# Interface edits in a nanobody against a Caballeronia DUF4952 domain-containing protein

The target is a DUF4952 domain-containing protein from Caballeronia.

Target sequence: MCGDFLKAEGLQRADVKFVACKPGEFGGIDKLSAEYRVQGKDVTSVENWLVKLAHVRRLKRACCIWETSRGNFKGRDGSEYEVSMAAETTVSSRRDLPKVPFFHLTVTHYLRSP

Starting nanobody, numbered sequentially along the chain: QVKLEESGGGSVQAGGSLRLSCAASGHTDSDLRWGWFRQVPGKEREGVARIISSMGITWYADSVRDRFTISQDNAKNTVYLQMNSLKLEDTAIYYCTLRVPLPDNPGDEIEVWGQGTQVTVSS

Modelled complex:
């Protein structure tokens, strides 16, 4: 149940490394969050993929963190997923994002579906 | 409409500690993305700390690193700023923030701001 949701959906990428999965609780909605890491050198390629997969808005700086919007995609069996990517960093320009050691990418599985 | 309510500000001697709290009402049902900012009158607001706990992200300004700790309590929709070893230059109005998507354009997000709480450090 909790695990590598990208692998389970046939969406694995060599540049998106699974770290852990843990339960999440907010407002009575059951969900599971899979955590991944993306090296800075790969961030533009992964960002482009997330735009296509889940319609995220591209990374933008919001004081001291660079983050995508939250995007959504459906799995093979109608499972609902939310995805985003972010990093804390001192870089202030988008062209310097590859210098960031790694970005966090989170895939959240919502356990209730119609 | 999301509303933020700050508390815990006040006066303290240099070297002392304070804990700021900020609670959100009007709930989001998503992962919460908090920040603390501060402003000295006549200067621009500056970021103090930020947290996205679902991603394991915390960020601190260099001037407060190792002295301040941001944390959250998901069950209470509350963010905290533990401020230790306070210095005169930490005197400012402190604001909590929460990033929320715009209703008409979810790809664009805004910062919702609390009213601010005064922290005064004296020698």
């Amino acid at each position: 149940m909790c695990g590598d949701f990208l692998k389970a959906e046939g969406l694995q990428r060599a540049d998106v490394k699974f770290v852990a999965c843990k339960p999440g609780e907010f407002g009575g909605i059951d969900k599971l969050s899979a955590e991944y890491r993306v090296q800075g050198k790969d961030v533009t390629s992964v960002e482009n993929w997330l735009v296509k997969l889940a319609h995220v808005r591209r990374l933008k700086r919001a004081c001291c963190i660079w983050e995508t919007s939250r995007g959504n995609f459906k799995g093979r069996d109608g499972s609902e997923y939310e995805v985003s990517m972010a990093a804390e960093t001192t870089v202030s320009s988008r062209r310097d994002l590859p210098k960031v050691p790694f970005f966090h990418l989170t895939v959240t599985h919502y356990l209730r579906s119609p | 409409q999301v509303k933020l309510e700050e508390s815990g500000g006040g006066s303290v001697q240099a070297g002392g500690s304070l804990r700021l709290s900020c609670a959100a009402s009007g709930h989001t049902d998503s992962d919460l993305r908090w920040g603390w900012f501060r402003q000295v009158p006549g200067k621009e607001r500056e970021g103090v700390a930020r947290i996205i706990s679902s991603m394991g992200i915390t960020w601190y300004a260099d001037s407060v690193r190792d002295r301040f700790t941001i944390s959250q309590d998901n069950a209470k929709n509350t963010v905290y700023l533990q401020m230790n070893s306070l210095k005169l230059e930490d005197t400012a109005i402190y604001y909590c923030t929460l990033r929320v998507p715009l209703p008409d354009n979810p790809g664009d997000e805004i910062e919702v701001w609390g009213q601010g709480t005064q922290v005064t450090v004296s020698s």

All structures and outcomes described here are computed predictions, and none comes from an experiment.

## 1. Binder positions 55 and 99

Editing methionine 55 to threonine and arginine 99 to leucine is computed to be highly unfavorable relative to the starting design, which serves as the reference. Met55 in CDR2 rests against target Ser84, Met85, Ala86, His104 and Thr106, while Arg99 in CDR3 forms a salt bridge with target Glu67. The variant has no reliable pose, and either the shorter side chain or the lost charge could be responsible.

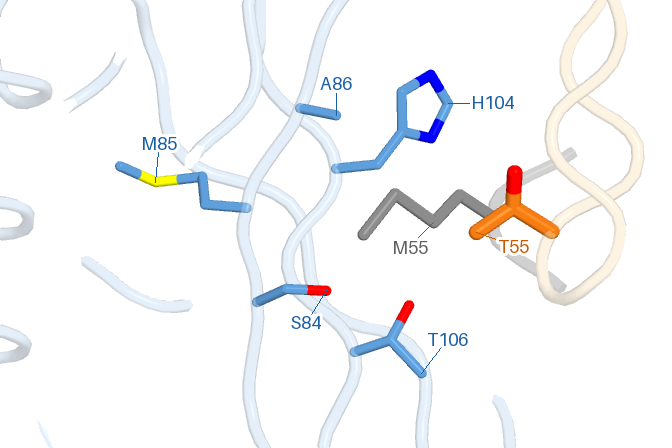
Methionine 55 to threonine, overlaid on the reference pose, with the old side chain gray, the new one orange, and target Ser84, Met85, Ala86, His104 and Thr106 blue. Only one of the repeated predictions is pictured each time, with dashes for its possible hydrogen bonds; the text goes by what most predictions agree on, which may be fewer bonds.

## 2. Binder position 57

With isoleucine 57 to leucine in CDR2, the nanobody is predicted to bind worse. Ile57 fits against target Ile65, Ala86, Ala87 and His104. Leucine cannot be placed with confidence, but its similar size and hydrophobicity suggest that side-chain branching matters here.

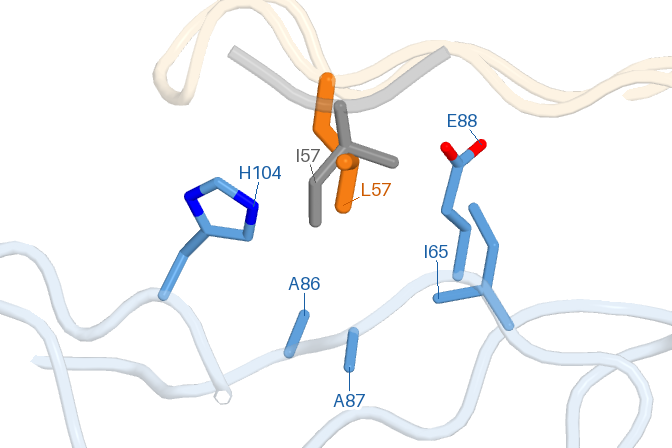
Isoleucine 57 to leucine, with target Ile65, Ala86, Ala87 and His104.

## 3. Binder positions 31 and 109

Combining aspartate 31 to asparagine with glutamate 109 to lysine is expected to hurt greatly. Both original residues engage target Arg70, Asp31 in CDR1 through its backbone and Glu109 in CDR3 through a salt bridge. Lysine could turn that attraction into repulsion, although the edits are not separated and the new contacts are uncertain.

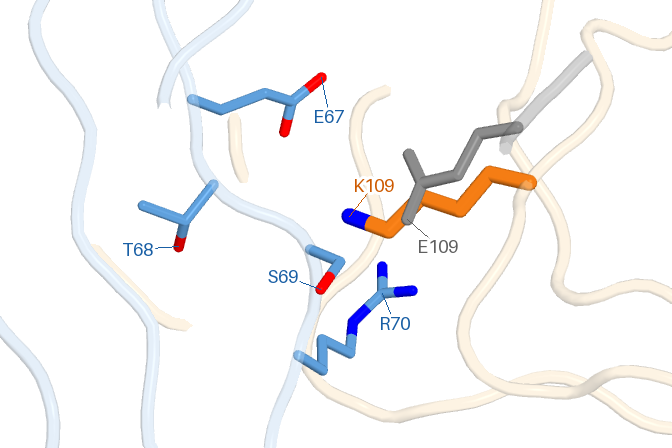
Glutamate 109 to lysine, overlaid on the reference pose, with target Glu67 through Arg70.

## 4. Binder positions 57 and 107

Pairing isoleucine 57 to leucine with glycine 107 to serine is inferior by the score. Gly107 in CDR3 only grazes target Arg57 and Ser69, and no dependable pose emerges for the variant. The leucine edit is unfavorable alone, and serine evidently does not rescue it.

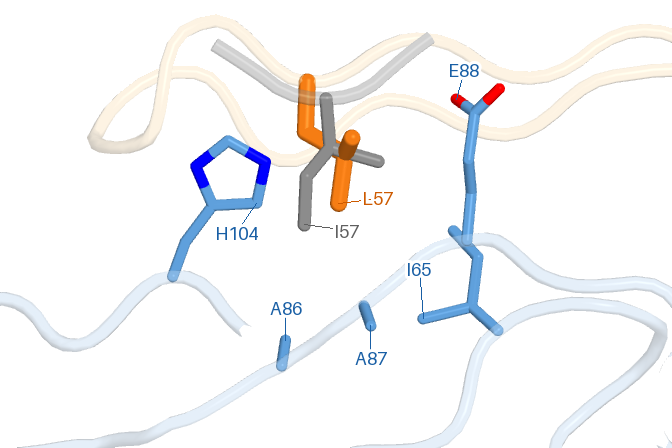
Isoleucine 57 to leucine, beside target Ile65, Ala86, Glu88 and His104.

## 5. Binder position 33

The arginine 33 to tyrosine variant is predicted to bind far worse. Arg33 in CDR1 makes a salt bridge to target Glu67 and a hydrogen bond to target Ser84, while lying near the like-charged target Arg70. Tyrosine's contacts are unresolved, but losing the bridge probably outweighs any relief from repulsion.

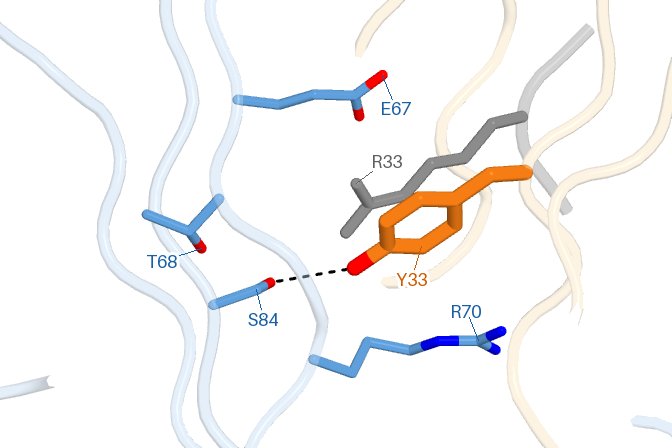
Arginine 33 to tyrosine, with target Glu67, Thr68, Arg70 and Ser84.

## 6. Binder positions 31 and 107

Together, aspartate 31 to isoleucine and glycine 107 to aspartate are computed to be strongly unfavorable. Branched isoleucine might disturb the backbone hydrogen bond from position 31 to target Arg70, and replacing glycine might restrict CDR3. Without a trustworthy pose, both explanations remain tentative.

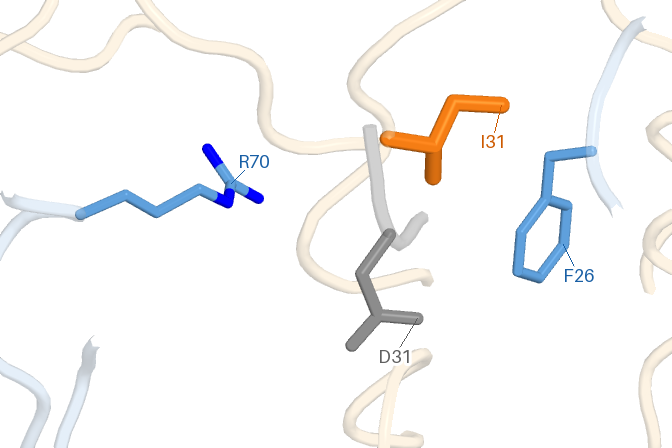
Aspartate 31 to isoleucine, overlaid on the reference pose, with target Phe26 and Arg70.

## 7. Binder positions 54 and 56

The CDR2 edits serine 54 to glycine and glycine 56 to arginine are expected to hurt. Ser54 only brushes target Lys22 and Thr106, as Gly56 does target His104. These faint contacts do not explain the result, and the variant's placement is uncertain.

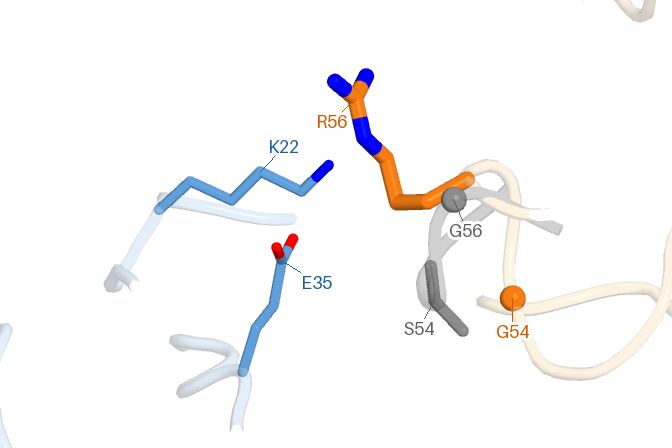
Serine 54 to glycine and glycine 56 to arginine, overlaid on the reference pose, with target Lys22 and Glu35.

## 8. Binder positions 53 and 99

A variant with serine 53 to threonine and arginine 99 to serine is far inferior by the score. Ser53 in CDR2 scarcely reaches target Lys22, whereas Arg99 lies against target Ala62 and pairs with target Glu67. Losing arginine seems the likelier cause, though it is not isolated and no settled pose results.

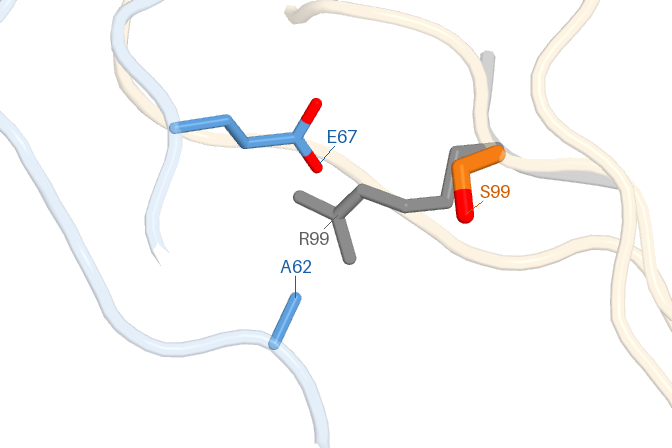
Arginine 99 to serine, overlaid on the reference pose, with target Ala62 and Glu67.

## 9. Binder position 101

Editing proline 101 to glutamate in CDR3 is computed to be unfavorable. Pro101 makes only glancing contact with target Arg70. Glutamate might seem a natural partner for that arginine, yet the variant lacks a reliable pose, and the known contacts do not explain why.

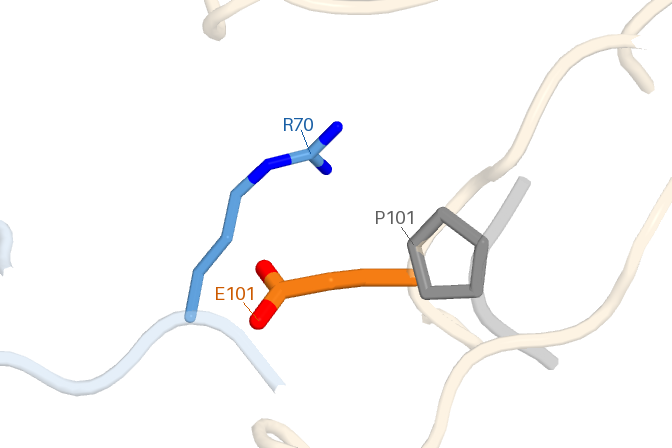
Proline 101 to glutamate, with target Arg70.

## 10. Binder positions 30 and 31

With serine 30 to glycine and aspartate 31 to serine, predicted binding is much worse. Ser30 skims target Lys31, Arg70 and Glu82, next to the backbone bond from Asp31 to target Arg70. The new contacts are unknown, but smaller residues may leave CDR1 too flexible.

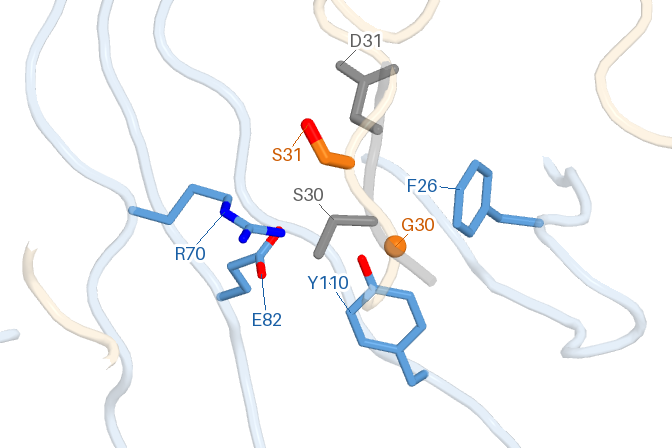
Serine 30 to glycine and aspartate 31 to serine, with target Phe26, Arg70, Glu82 and Tyr110.

## 11. Binder positions 52 and 108

Isoleucine 52 to arginine, together with aspartate 108 to glycine, is expected to hurt severely. Ile52 in CDR2 meets target Ile65, while Asp108 in CDR3 has no persistent partner. A long, charged side chain probably suits that hydrophobic contact poorly, although the pose is unresolved and glycine may contribute.

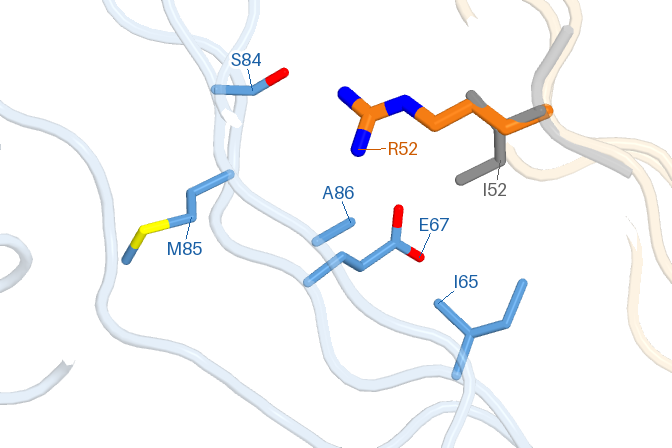
Isoleucine 52 to arginine, overlaid on the reference pose, with target Ile65, Glu67 and Ser84 through Ala86.

## 12. Binder positions 30 and 33

The combination of serine 30 to threonine and arginine 33 to phenylalanine is far inferior by the score. No dependable complex is modelled. Like tyrosine, phenylalanine cannot replace the salt bridge to target Glu67, which could account for the loss whatever threonine does.

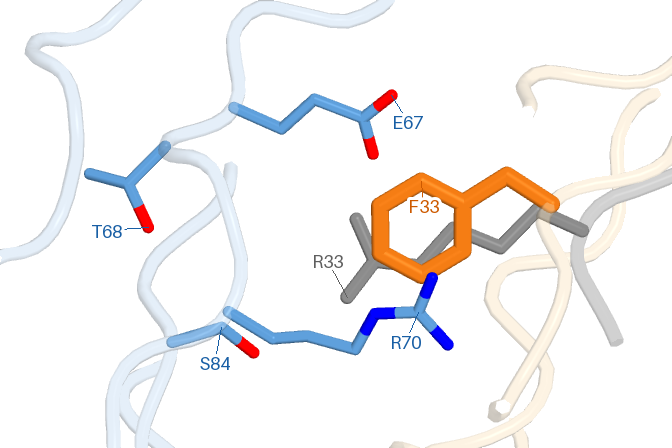
Arginine 33 to phenylalanine, with target Glu67, Thr68, Arg70 and Ser84.

## 13. Binder position 31

On its own, aspartate 31 to leucine is computed to be very unfavorable. Asp31 bonds to target Arg70 through its backbone, yet the side chain evidently matters too. Leucine's placement is uncertain, but a hydrophobic group plausibly fits badly in these charged surroundings.

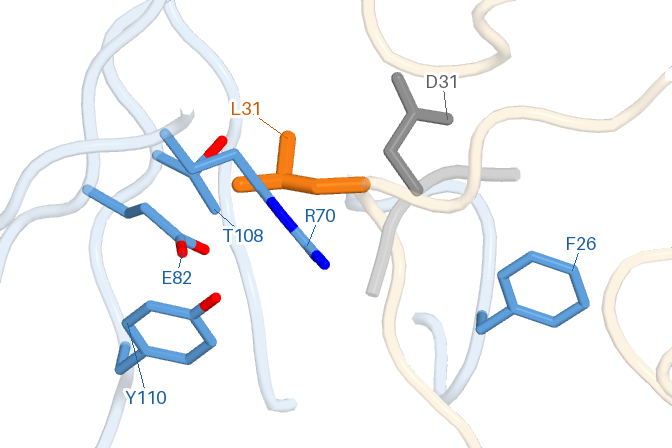
Aspartate 31 to leucine, with target Phe26, Arg70, Glu82, Thr108 and Tyr110.

## 14. Binder position 101

The proline 101 to arginine variant is predicted to bind better. Where proline hardly reaches target Arg70, arginine lies against it and forms a salt bridge with target Glu82. These gains appear to outweigh both the nearby like charge and the lost contact between binder Arg99 and target Ala62. Repulsion from Glu82 could also explain the earlier glutamate result. This variant becomes the reference.

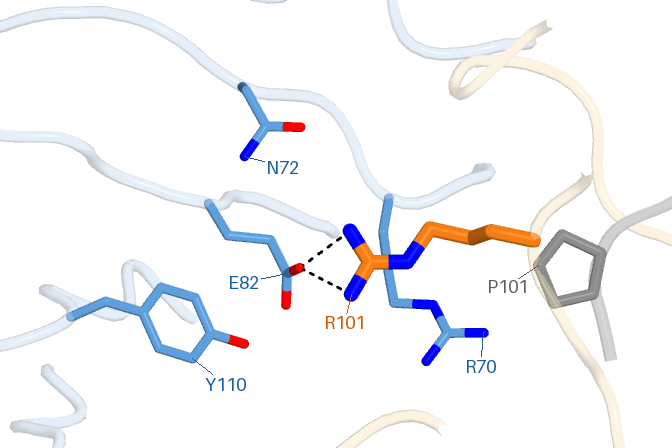
Proline 101 to arginine, with target Arg70, Asn72, Glu82 and Tyr110.

## 15. Binder positions 33 and 109

Against the new reference, arginine 33 to tyrosine with glutamate 109 to threonine is expected to hurt greatly. The edits remove the charges that link Arg33 to target Glu67 and Glu109 to target Arg70, and no credible pose remains. Tyrosine alone is already very costly in the starting design, so threonine's share is unknown.

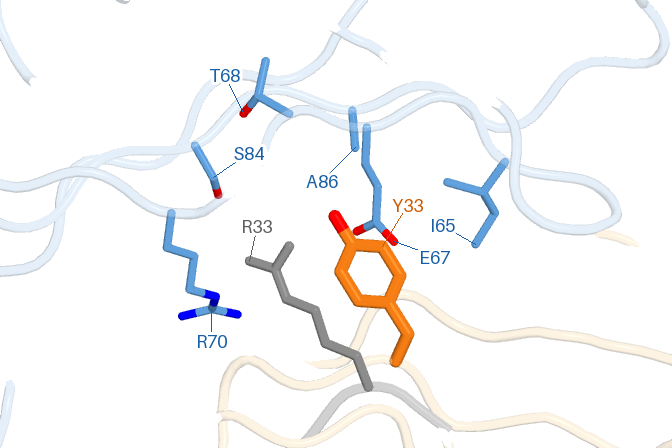
Arginine 33 to tyrosine, with target Ile65, Glu67, Arg70 and Ser84.

## 16. Binder positions 30 and 101

Editing serine 30 to glycine and arginine 101 to methionine is computed to be strongly unfavorable. Methionine still rests on target Arg70 but loses the salt bridge to target Glu82, suggesting that packing alone is insufficient. Position 30 touches the target only lightly before and after, although glycine could also loosen CDR1.

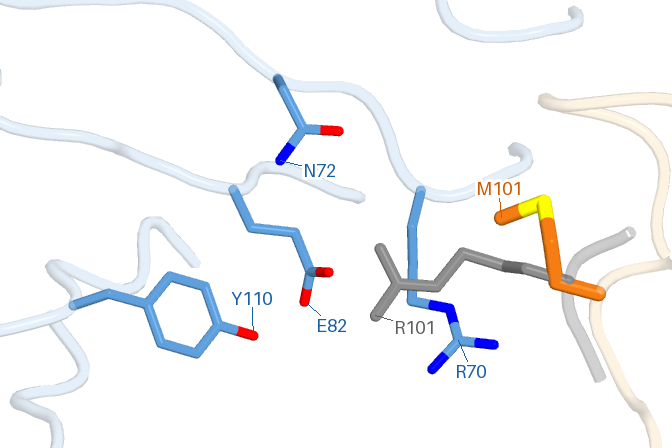
Arginine 101 to methionine, with target Arg70, Asn72, Glu82 and Tyr110.

## 17. Binder positions 53 and 104

Serine 53 to glutamate, combined with aspartate 104 to glycine, is superior by the score. Glu53 gains only a marginal contact with target Lys22, and position 104 in CDR3 has no stable partner in either form, so direct contacts explain little. Elsewhere, binder Ser30 and Leu32 settle against target Phe26, and Arg101 gains a hydrogen bond to the backbone of target Arg70, while Arg99 loses its pairing with target Glu67. The benefit may therefore come from loop rearrangement. Both edits pass into the reference.

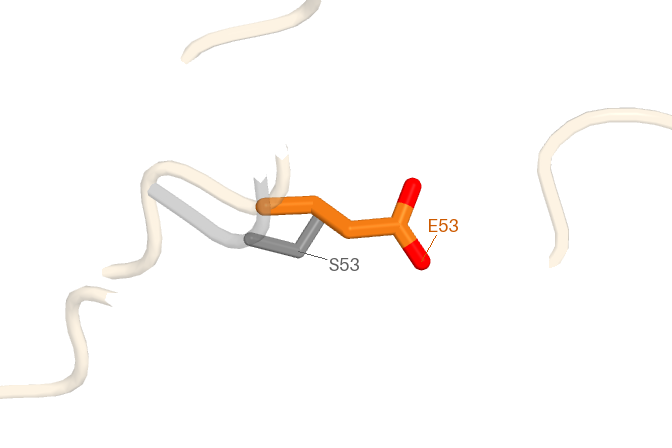
Serine 53 to glutamate, with no target residue near enough to be drawn.

## 18. Binder positions 30 and 31

The pair serine 30 to isoleucine and aspartate 31 to asparagine is expected to help. Ile30 stays against target Tyr110 but gives up serine's packing with target Phe26 and its hydrogen bonds to target Lys31 and Tyr110. Asn31 keeps the backbone bond to target Arg70, removes a negative charge beside target Glu82, and hydrogen bonds to target Lys31, Glu82 and Thr108. Binder Arg33 also gains contacts with target Glu67 and Thr68.

The amide, which can both donate and accept hydrogen bonds, offers a plausible explanation, though neither edit is isolated. Its acceptance here also points toward Lys109 as the problem in variant 3. Both edits are kept.

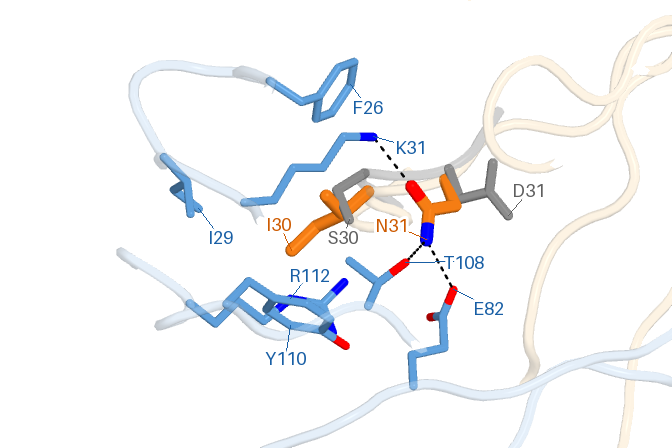
Serine 30 to isoleucine and aspartate 31 to asparagine, with target Phe26, Lys31, Glu82, Thr108 and Tyr110.

## The final design and what the target favors

Variant 18 is the best overall and is predicted to bind far better than the starting nanobody, with a confidently modelled interface. It differs from the start by Ile30, Asn31, Glu53, Arg101 and Gly104.

Final sequence: QVKLEESGGGSVQAGGSLRLSCAASGHTDINLRWGWFRQVPGKEREGVARIIESMGITWYADSVRDRFTISQDNAKNTVYLQMNSLKLEDTAIYYCTLRVRLPGNPGDEIEVWGQGTQVTVSS

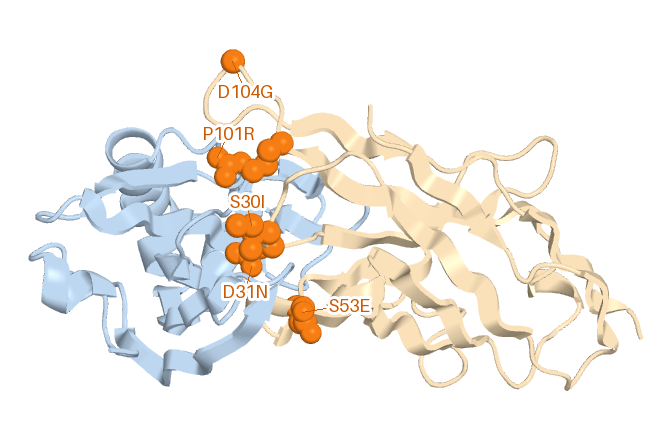
The whole final complex, with the target pale blue, the binder pale orange and side chains that differ from the start as orange spheres.

The predictions favor a binder that joins a hydrophobic patch to a network of complementary charges. In the patch, binder Met55 spans target Ser84 through Ala86, His104 and Thr106, and Ile57 is preferred to leucine beside it. Binder Trp59 and framework Phe37 cover target Cys63, Cys64 and Ile65, although neither is tested by an edit.

In the polar network, the predictions favor arginine at binder position 33 for target Glu67 and arginine at 101 for target Glu82, both supported by single edits. Paired edits suggest glutamate at 109 for target Arg70 and a neutral amide at 31 for target Lys31, Glu82 and Thr108. Binder Ile30, Glu53 and Gly104 belong to favorable combinations, but their individual value is unknown.

The predictions disfavor aromatic residues at binder position 33, bulky aliphatic residues at 31 and glutamate at 101. Less certainly, they argue against glycine at 30, positive charge at 52 or 109, shortening Met55 and replacing Arg99. Because acidic and basic groups lie close together on this target, the favored side chains appear to be those that suit several neighbors at once.